Mutations in a minibinder against a bacterial CoA-binding protein

Target, a bacterial CoA-binding protein or one domain of it: MRSIPDILKDSKTIAVVGLSNRPERASHAVAAYLQQQGYRILGVNPAYAGQQILGQPVYATLAQAAAALDGPIDIVDCFRTADAMVPLAREAIDIGARCLWMQLGVVNQEAADLAAAAGLDVVMDRCMKIEHAHSGGKA

Starting minibinder, 79 residues: GWEELTDALFLAVEAIAPFAANPPTEEELQYFERLGRELKRRLERAIERGEDPTEDDEFEARQLFLQFMEVLRYLREAQ

A model of the two together, with the target as the first chain:
Amino acid sequence: MRSIPDILKDSKTIAVVGLSNRPERASHAVAAYLQQQGYRILGVNPAYAGQQILGQPVYATLAQAAAALDGPIDIVDCFRTADAMVPLAREAIDIGARCLWMQLGVVNQEAADLAAAAGLDVVMDRCMKIEHAHSGGKA
Amino acid sequence: GWEELTDALFLAVEAIAPFAANPPTEEELQYFERLGRELKRRLERAIERGEDPTEDDEFEARQLFLQFMEVLRYLREAQ
Repeated sequence: MRSIPDILKDSKTIAVVGLSNRPERASHAVAAYLQQQGYRILGVNPAYAGQQILGQPVYATLAQAAAALDGPIDIVDCFRTADAMVPLAREAIDIGARCLWMQLGVVNQEAADLAAAAGLDVVMDRCMKIEHAHSGGKA
Repeated sequence: GWEELTDALFLAVEAIAPFAANPPTEEELQYFERLGRELKRRLERAIERGEDPTEDDEFEARQLFLQFMEVLRYLREAQ
């Protein structure tokens, strides 16, 4: 498994699952930060499918986001409760993502084991914005 | 309600974030520690009342609180 700084340095495209259109929500603030740092952000949230958030279209599913993209999704960044993580891990594997990232407070060992067995890097209980700022990993 | 709490948490995250690059004074750090205790108390009360019809408000508030506390932890450990 790559280190968190290496994952962040090597990645270009991040699918933010649970991305909100409300600027004060954690998913929106983290996505905005990452976009400002040079990452391509794709939103995945059925509640906002067909809308634009941060100037990017939002898709209902990871599969739809991956189908619309010419290139890989490097990180699936999950703002979902722990009980949603096993299905999301399977979706991340199916689209060939390189990393499954569970945000702060999100821990699911079964999802982590599933993704790791399929060859994905797995990060649990970390905020991508905080880890990026801590590593000094400007893109 | 939840909207007011979420706004307070968002502002707290915005206030502490710049110190990741420019370390705070001990006084600033103590201020953020007091703020964290206050926000924790407010969050616990809101959860106990159970007034979130969608559960999304609780999840989002918890996300912001955890972000604030994680930055605070990093800053304290750097001392």

The target site combines two helical stretches, around A26 to Y33 and K129 to H134, with loops carrying R22 to R25, F79 to T81, Q103 to V106, and R126 and C127. It mixes nonpolar side chains such as L104 and I130 with charged ones such as E24, R25 and E131.

The starting binder meets this surface mainly through helix 3, from D57 to Y74, while D7 and F10 on its helix 1 lie near target E24. Each mutation is made in the binder and compared with the working design, meaning the best one so far. All structures and binding effects here are computed estimates, and confirming them would take experiments.

1. A17F replaces an alanine on helix 1 that makes no lasting contact with the target. The mutation is predicted to boost binding and enters the working design. The new ring packs against target Y33, K129, I130 and A133, reaching both helical parts of the site. It probably fills space that a methyl group cannot reach, among aromatic and aliphatic neighbors. Even a lysine offers nonpolar surface along its stem.

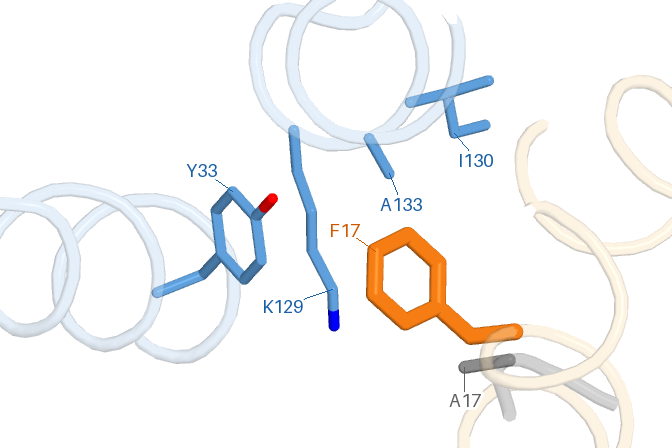
A17F with target Y33, K129, I130 and A133, showing the old side chain in gray, the new one in orange and the target residues in blue. Throughout, dashed lines are the polar contacts of just the one model drawn; only those that persist from model to model count as bonds in the text.

2. E60N changes a helix 3 glutamate that rests against target R25 and hydrogen bonds to the backbone of target A26. The result is a predicted gain, and N60 is kept. Asparagine makes the same interactions, so the contacts alone do not explain the difference. A shorter, neutral amide may hold that backbone bond without the cost of partly burying a charge.

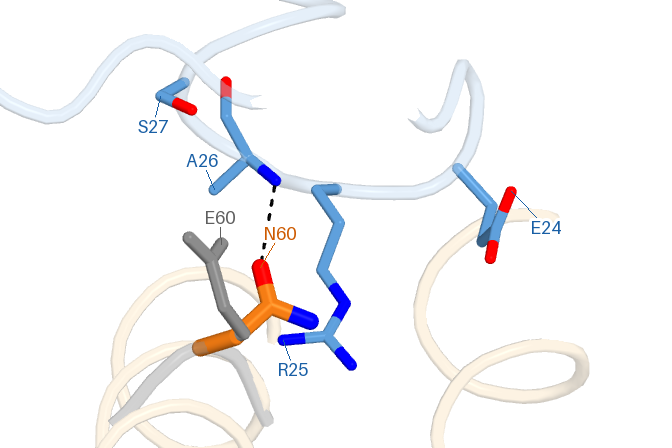
E60N beside target E24, R25, A26 and S27.

3. E77A trims a glutamate near the end of helix 3 that has no steady partner on the target. Predicted binding is about the same, so the working design retains E77. The alanine also stays clear of the target, which probably accounts for the result. Elsewhere, binder Q63 comes to lie against target F79, with no evident benefit.

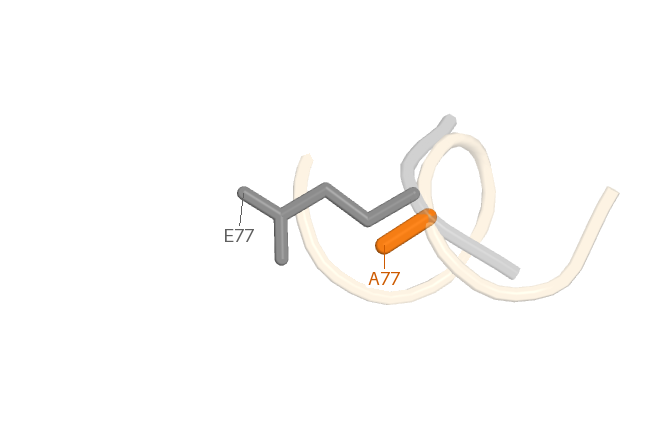
E77A, with no target residue near enough to be shown.

4. A20M lengthens a helix 1 residue that only grazes target A133 and H134. This is expected to help, and it is carried forward with F17 and N60. Methionine packs properly against those same residues, suggesting that its flexible, nonpolar chain closes a gap. Binder Q63 also meets target F79, but that contact appears in design 3 without a gain, making the packing at position 20 the likelier cause.

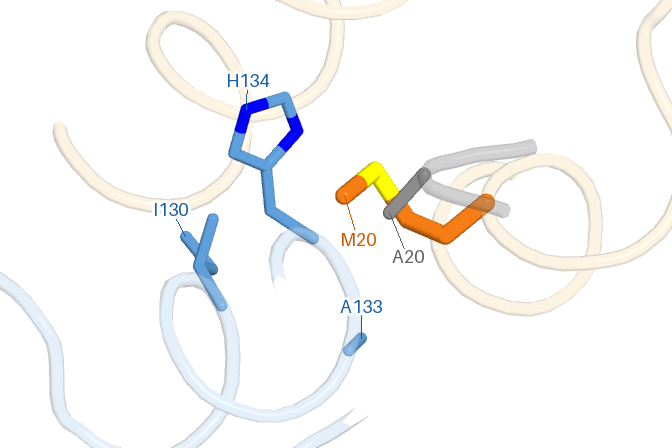
A20M with target I130, A133 and H134.

5. N22K puts a positive charge in a binder loop, where the asparagine does not engage the target. The computed effect on binding is neutral, and N22 stays. The lysine finds no stable partner on the target either, so its charge presumably remains in solvent.

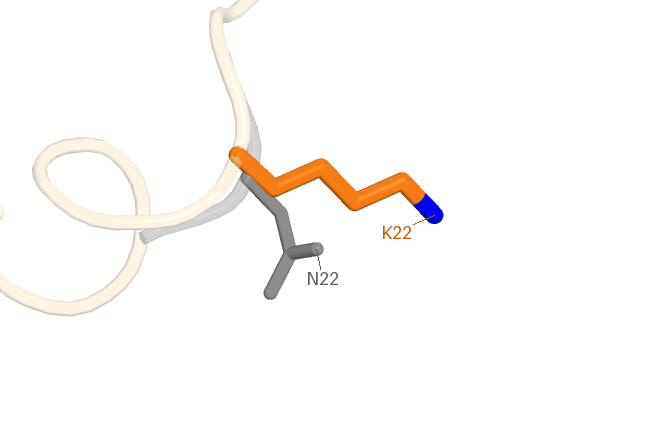
N22K, with no target residue within drawing range.

6. D7E extends a helix 1 aspartate that lightly brushes target E24. Binding is predicted to be essentially unchanged, and the mutation is set aside. Glutamate makes the same marginal contact and leaves one negative charge near another. Binder Q63 loses its packing on target F79, another sign that this contact counts for little.

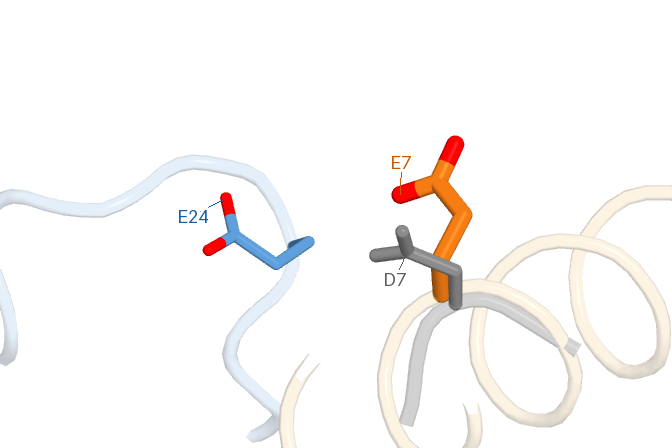
D7E next to target E24.

7. M20F puts an aromatic ring in place of the methionine lying against target A133 and H134. There is no clear predicted gain or loss, so M20 remains. Phenylalanine covers the same residues and also reaches target I130. Either nonpolar side chain seems to fill the space adequately, and touching more of the target is not automatically an advantage.

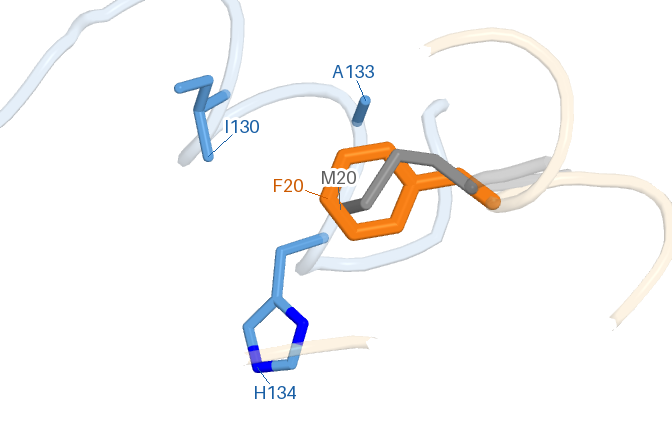
M20F with target I130, A133 and H134.

8. Q67W changes a glutamine in the middle of helix 3 that packs against target L104, C127 and I130. The mutation is computed to be unfavorable, and Q67 is retained. Tryptophan still meets I130 but trades the other partners for target A26, A29, V30 and K129. Binder F17 loses target I130, and binder Q63 loses its packing on target A26 and F79, although binder F10 gains target P23. The indole appears too bulky for the glutamine's place and disturbs its neighbors in finding another.

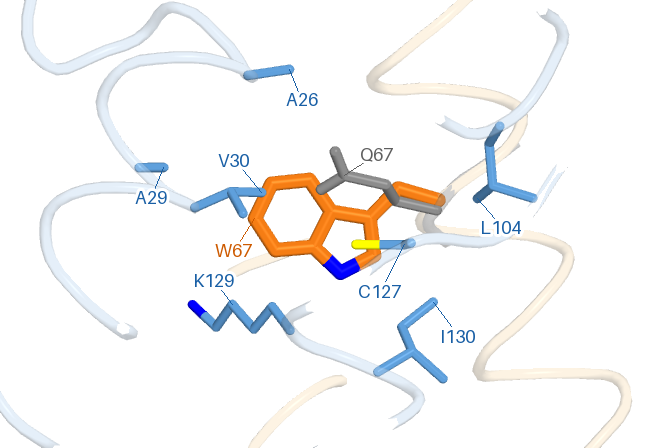
Q67W among target A26, A29, V30, L104, C127, K129 and I130.

9. L66W enlarges the adjacent helix 3 residue, a leucine in contact with target L104. Predicted binding holds level, and the working design keeps L66. Tryptophan maintains the L104 contact and extends to target G105. Consecutive residues point about 100 degrees apart around a helix, which may be why position 66 has room for a ring that position 67 handles poorly.

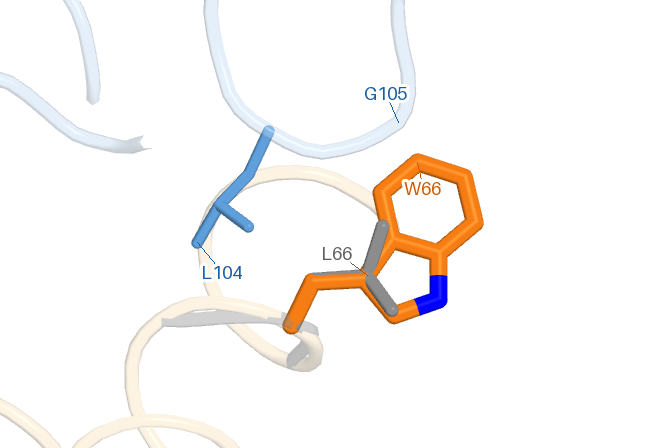
L66W beside target L104 and G105.

10. D56A removes a carboxylate early in helix 3 that makes only glancing contact with target R25. This is expected neither to help nor to hurt, and it is not adopted. Alanine skims R25 in much the same way. Despite the opposite charges, the aspartate side chain apparently adds little.

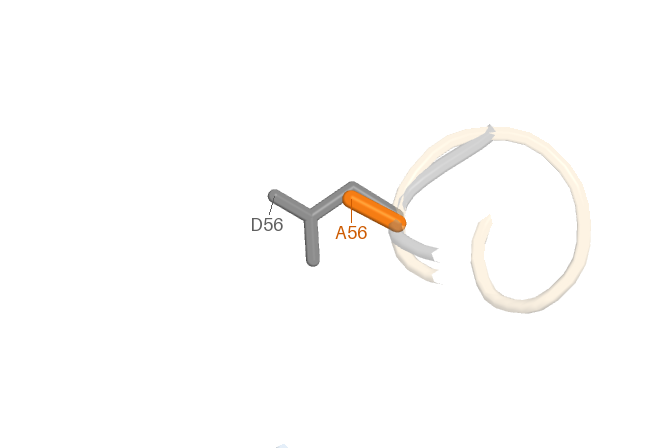
D56A, with no target residue close enough to appear.

11. D57Q neutralizes the helix 3 aspartate that forms a salt bridge with target R25. Computed binding stays about where it is, so D57 stays too. Glutamine gives up the bridge and only brushes the arginine. A plausible reading is that the ion pair brings little net benefit, as often happens when water solvates both partners well.

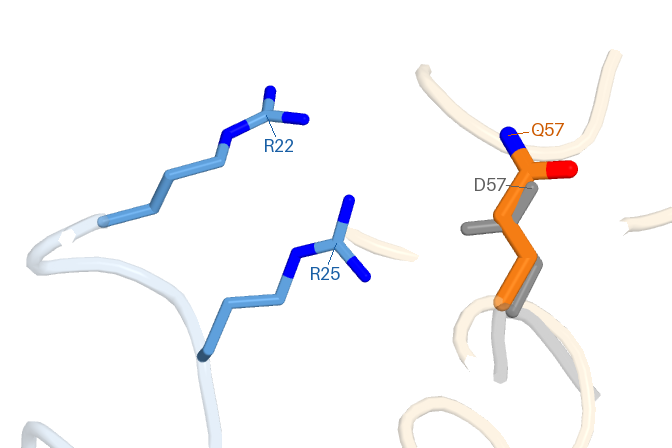
D57Q with target R22 and R25.

12. D52F swaps an aspartate for phenylalanine in the binder loop before helix 3, where the old residue has no persistent target contact. The mutation is computed to be favorable and joins F17, M20 and N60 in the working design. The ring has no persistent target contact either, so the contacts leave this gain unexplained. An effect on loop shape or on the binder's overall charge is possible, but speculative.

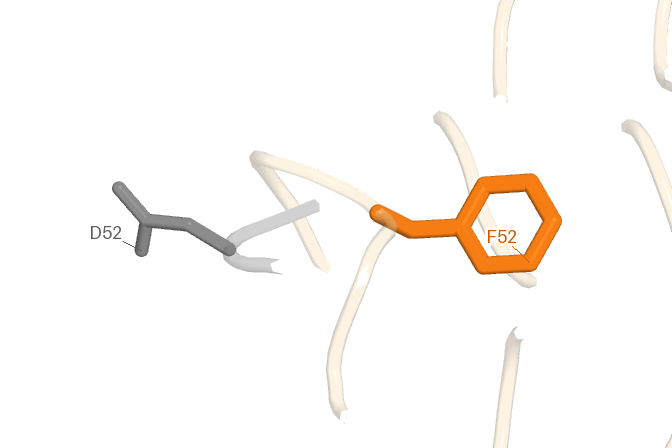
D52F, with the old binder overlaid on the new pose and no target residue near enough to be drawn.

13. L64M exchanges the helix 3 leucine that sits against target A26 for methionine. No real change in binding is predicted, and L64 is kept. Methionine sits against the same alanine. The two side chains are similar in size and both nonpolar, so they probably cover this small patch equally well.

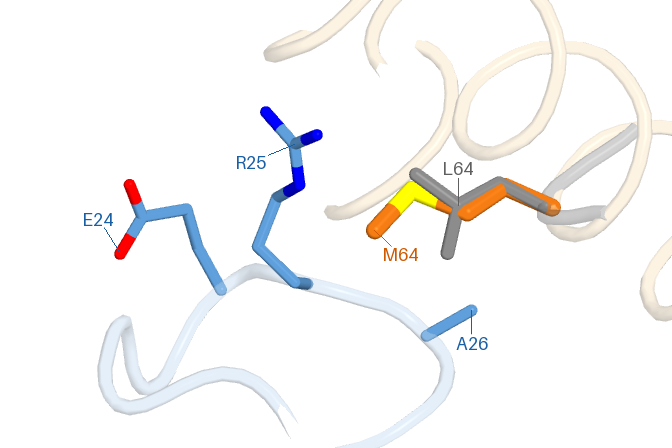
L64M near target E24, R25 and A26.

14. F10I replaces the helix 1 ring that lies against target E24 with a branched aliphatic side chain. The design is predicted to bind about as well as the working design, which keeps F10. Isoleucine also packs against E24, suggesting that this contact does not need an aromatic ring.

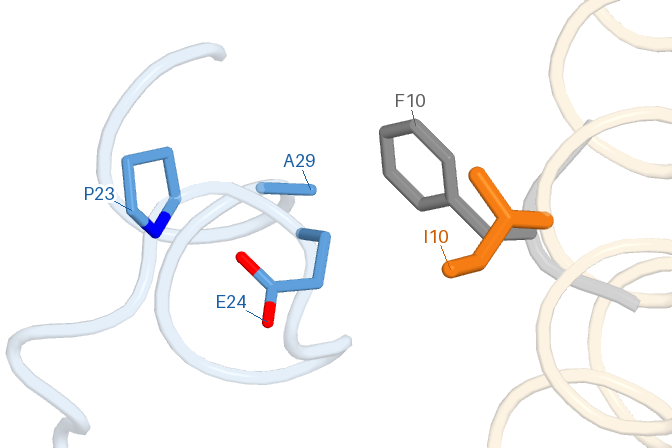
F10I with target P23, E24 and A29.

15. F10Y adds a hydroxyl to that same phenylalanine beside target E24. The computed effect is neutral, and the mutation is left out. Tyrosine preserves the packing but shows no new hydrogen bond to the target. Taken with isoleucine, this suggests that position 10 accepts a range of sizable side chains.

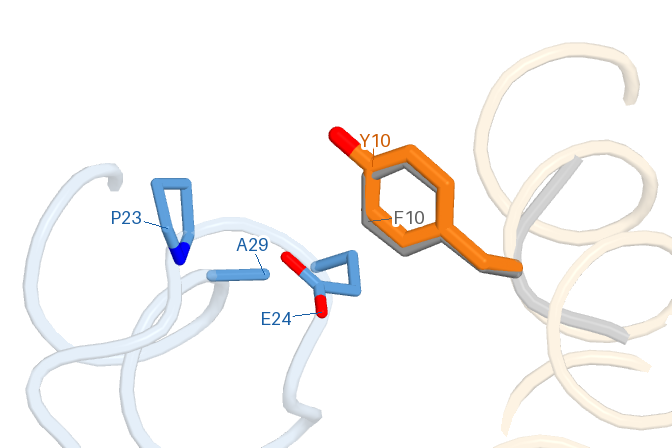
F10Y with target P23, E24 and A29.

16. Y74R changes a tyrosine late in helix 3 that packs against target I130, E131 and H134 and hydrogen bonds to E131. Predicted binding is much the same, and Y74 remains. Arginine keeps the I130 contact and forms a salt bridge with E131, but it loses H134 and brings its charge near target R126. Binder Q67 also loses target L104. The new attraction may simply be offset by repulsion and lost packing.

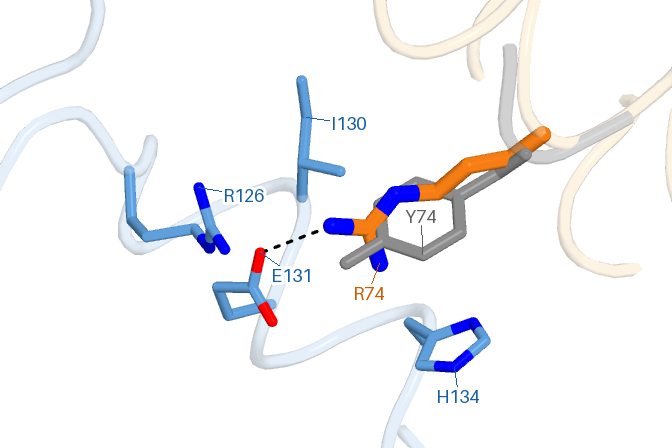
Y74R among target R126, I130, E131 and H134.

17. M20Y substitutes tyrosine for the helix 1 methionine that covers target A133 and H134. It is predicted to diminish binding, so the working design holds on to M20. Tyrosine still packs against both residues, and the contacts offer no direct explanation. Since phenylalanine is tolerated here, the hydroxyl is the likely problem. It may crowd the site or lose water without gaining a hydrogen bond in return.

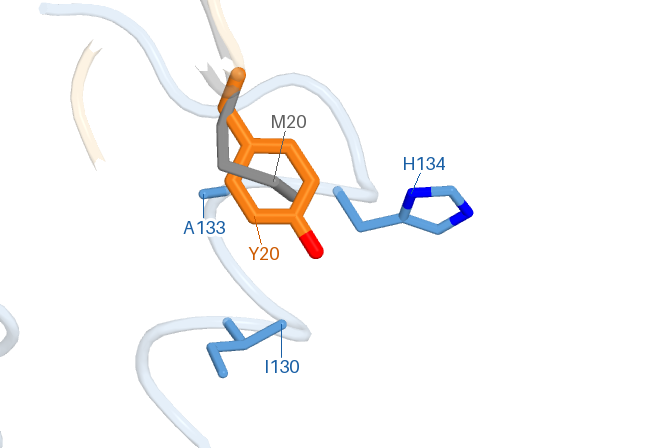
M20Y with target I130, A133 and H134.

18. F17L puts leucine in place of the helix 1 ring nestled among target Y33, K129, I130 and A133. The outcome is a predicted loss, and F17 is retained. Leucine keeps only the contact with K129. As both alanine and leucine fare worse than phenylalanine, being nonpolar is apparently not enough here, and the ring's reach and flat face probably matter.

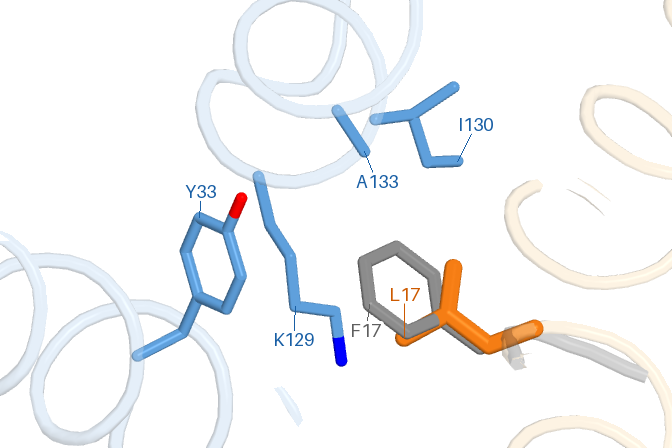
F17L with target Y33, K129, I130 and A133.

19. L64H introduces a polar ring where the helix 3 leucine meets target A26. Binding is expected to be about equal, and the working design is unchanged. Histidine keeps the A26 contact and adds a hydrogen bond to the backbone of target E24. That bond may only repay the cost of taking polar groups out of water, leaving histidine level with leucine and methionine.

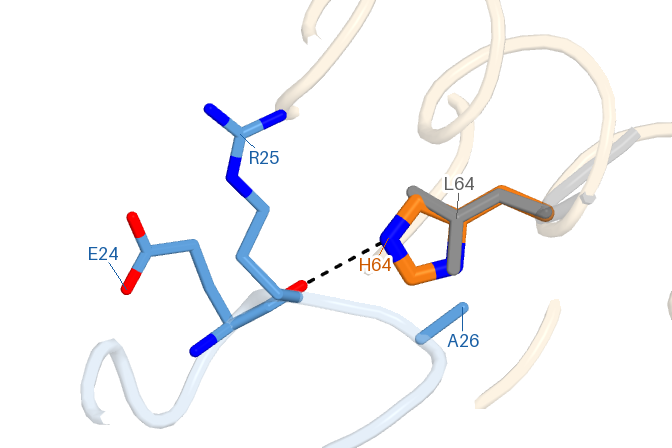
L64H near target E24, R25 and A26.

The best design of the series is design 12, which carries A17F+A20M+D52F+E60N. Its predicted gain over the start is large, and its interface is modelled with confidence.

Final sequence: GWEELTDALFLAVEAIFPFMANPPTEEELQYFERLGRELKRRLERAIERGEFPTEDDEFNARQLFLQFMEVLRYLREAQ

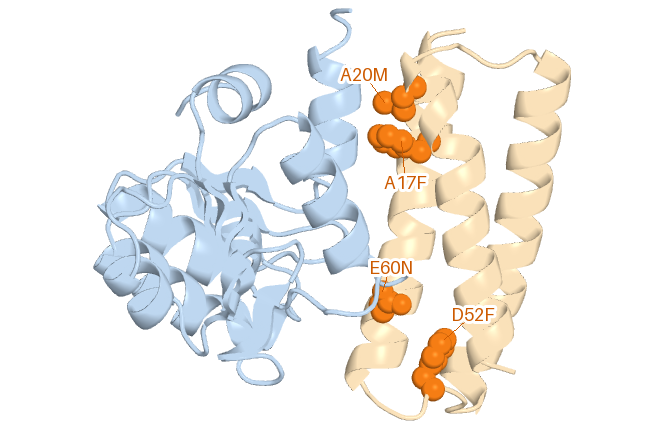
The whole final complex, with the target in pale blue, the binder in pale orange and the side chains that differ from the start as orange spheres.

The predictions favor a binder that lays helix 3 across the site and adds nonpolar packing from helix 1. Position 17 does best with phenylalanine, which spans target Y33, K129, I130 and A133. Position 20 favors a sizable nonpolar side chain, methionine or phenylalanine, against target A133 and H134. On helix 3, the preferred residues at 60 and 67 are neutral amides: asparagine bonding to the backbone of target A26, and glutamine fitting among target L104, C127 and I130. Phenylalanine is also favored over aspartate at loop position 52, for reasons the contacts do not reveal.

The rest of the modelled interface includes binder F59 against target F79, R80, T81 and V106, binder Q63 bonding to the backbone of target L104, and binder E70 and V71 against target I130. These positions are never varied, so their preferences remain open. Binder positions 10, 64, 66 and 74 also pack on the target but accept the alternatives tried. Changes to charged or polar side chains at 7, 22, 56, 57 and 77 make little predicted difference, even when the salt bridge to target R25 is lost.

What the predictions disfavor is a smaller side chain at 17, alanine or tyrosine at 20, glutamate at 60 and the bulk of tryptophan at 67. On this target they tend to reward side chains that match the size and polarity of the available space, while an added hydrogen bond or salt bridge is no assurance of a gain.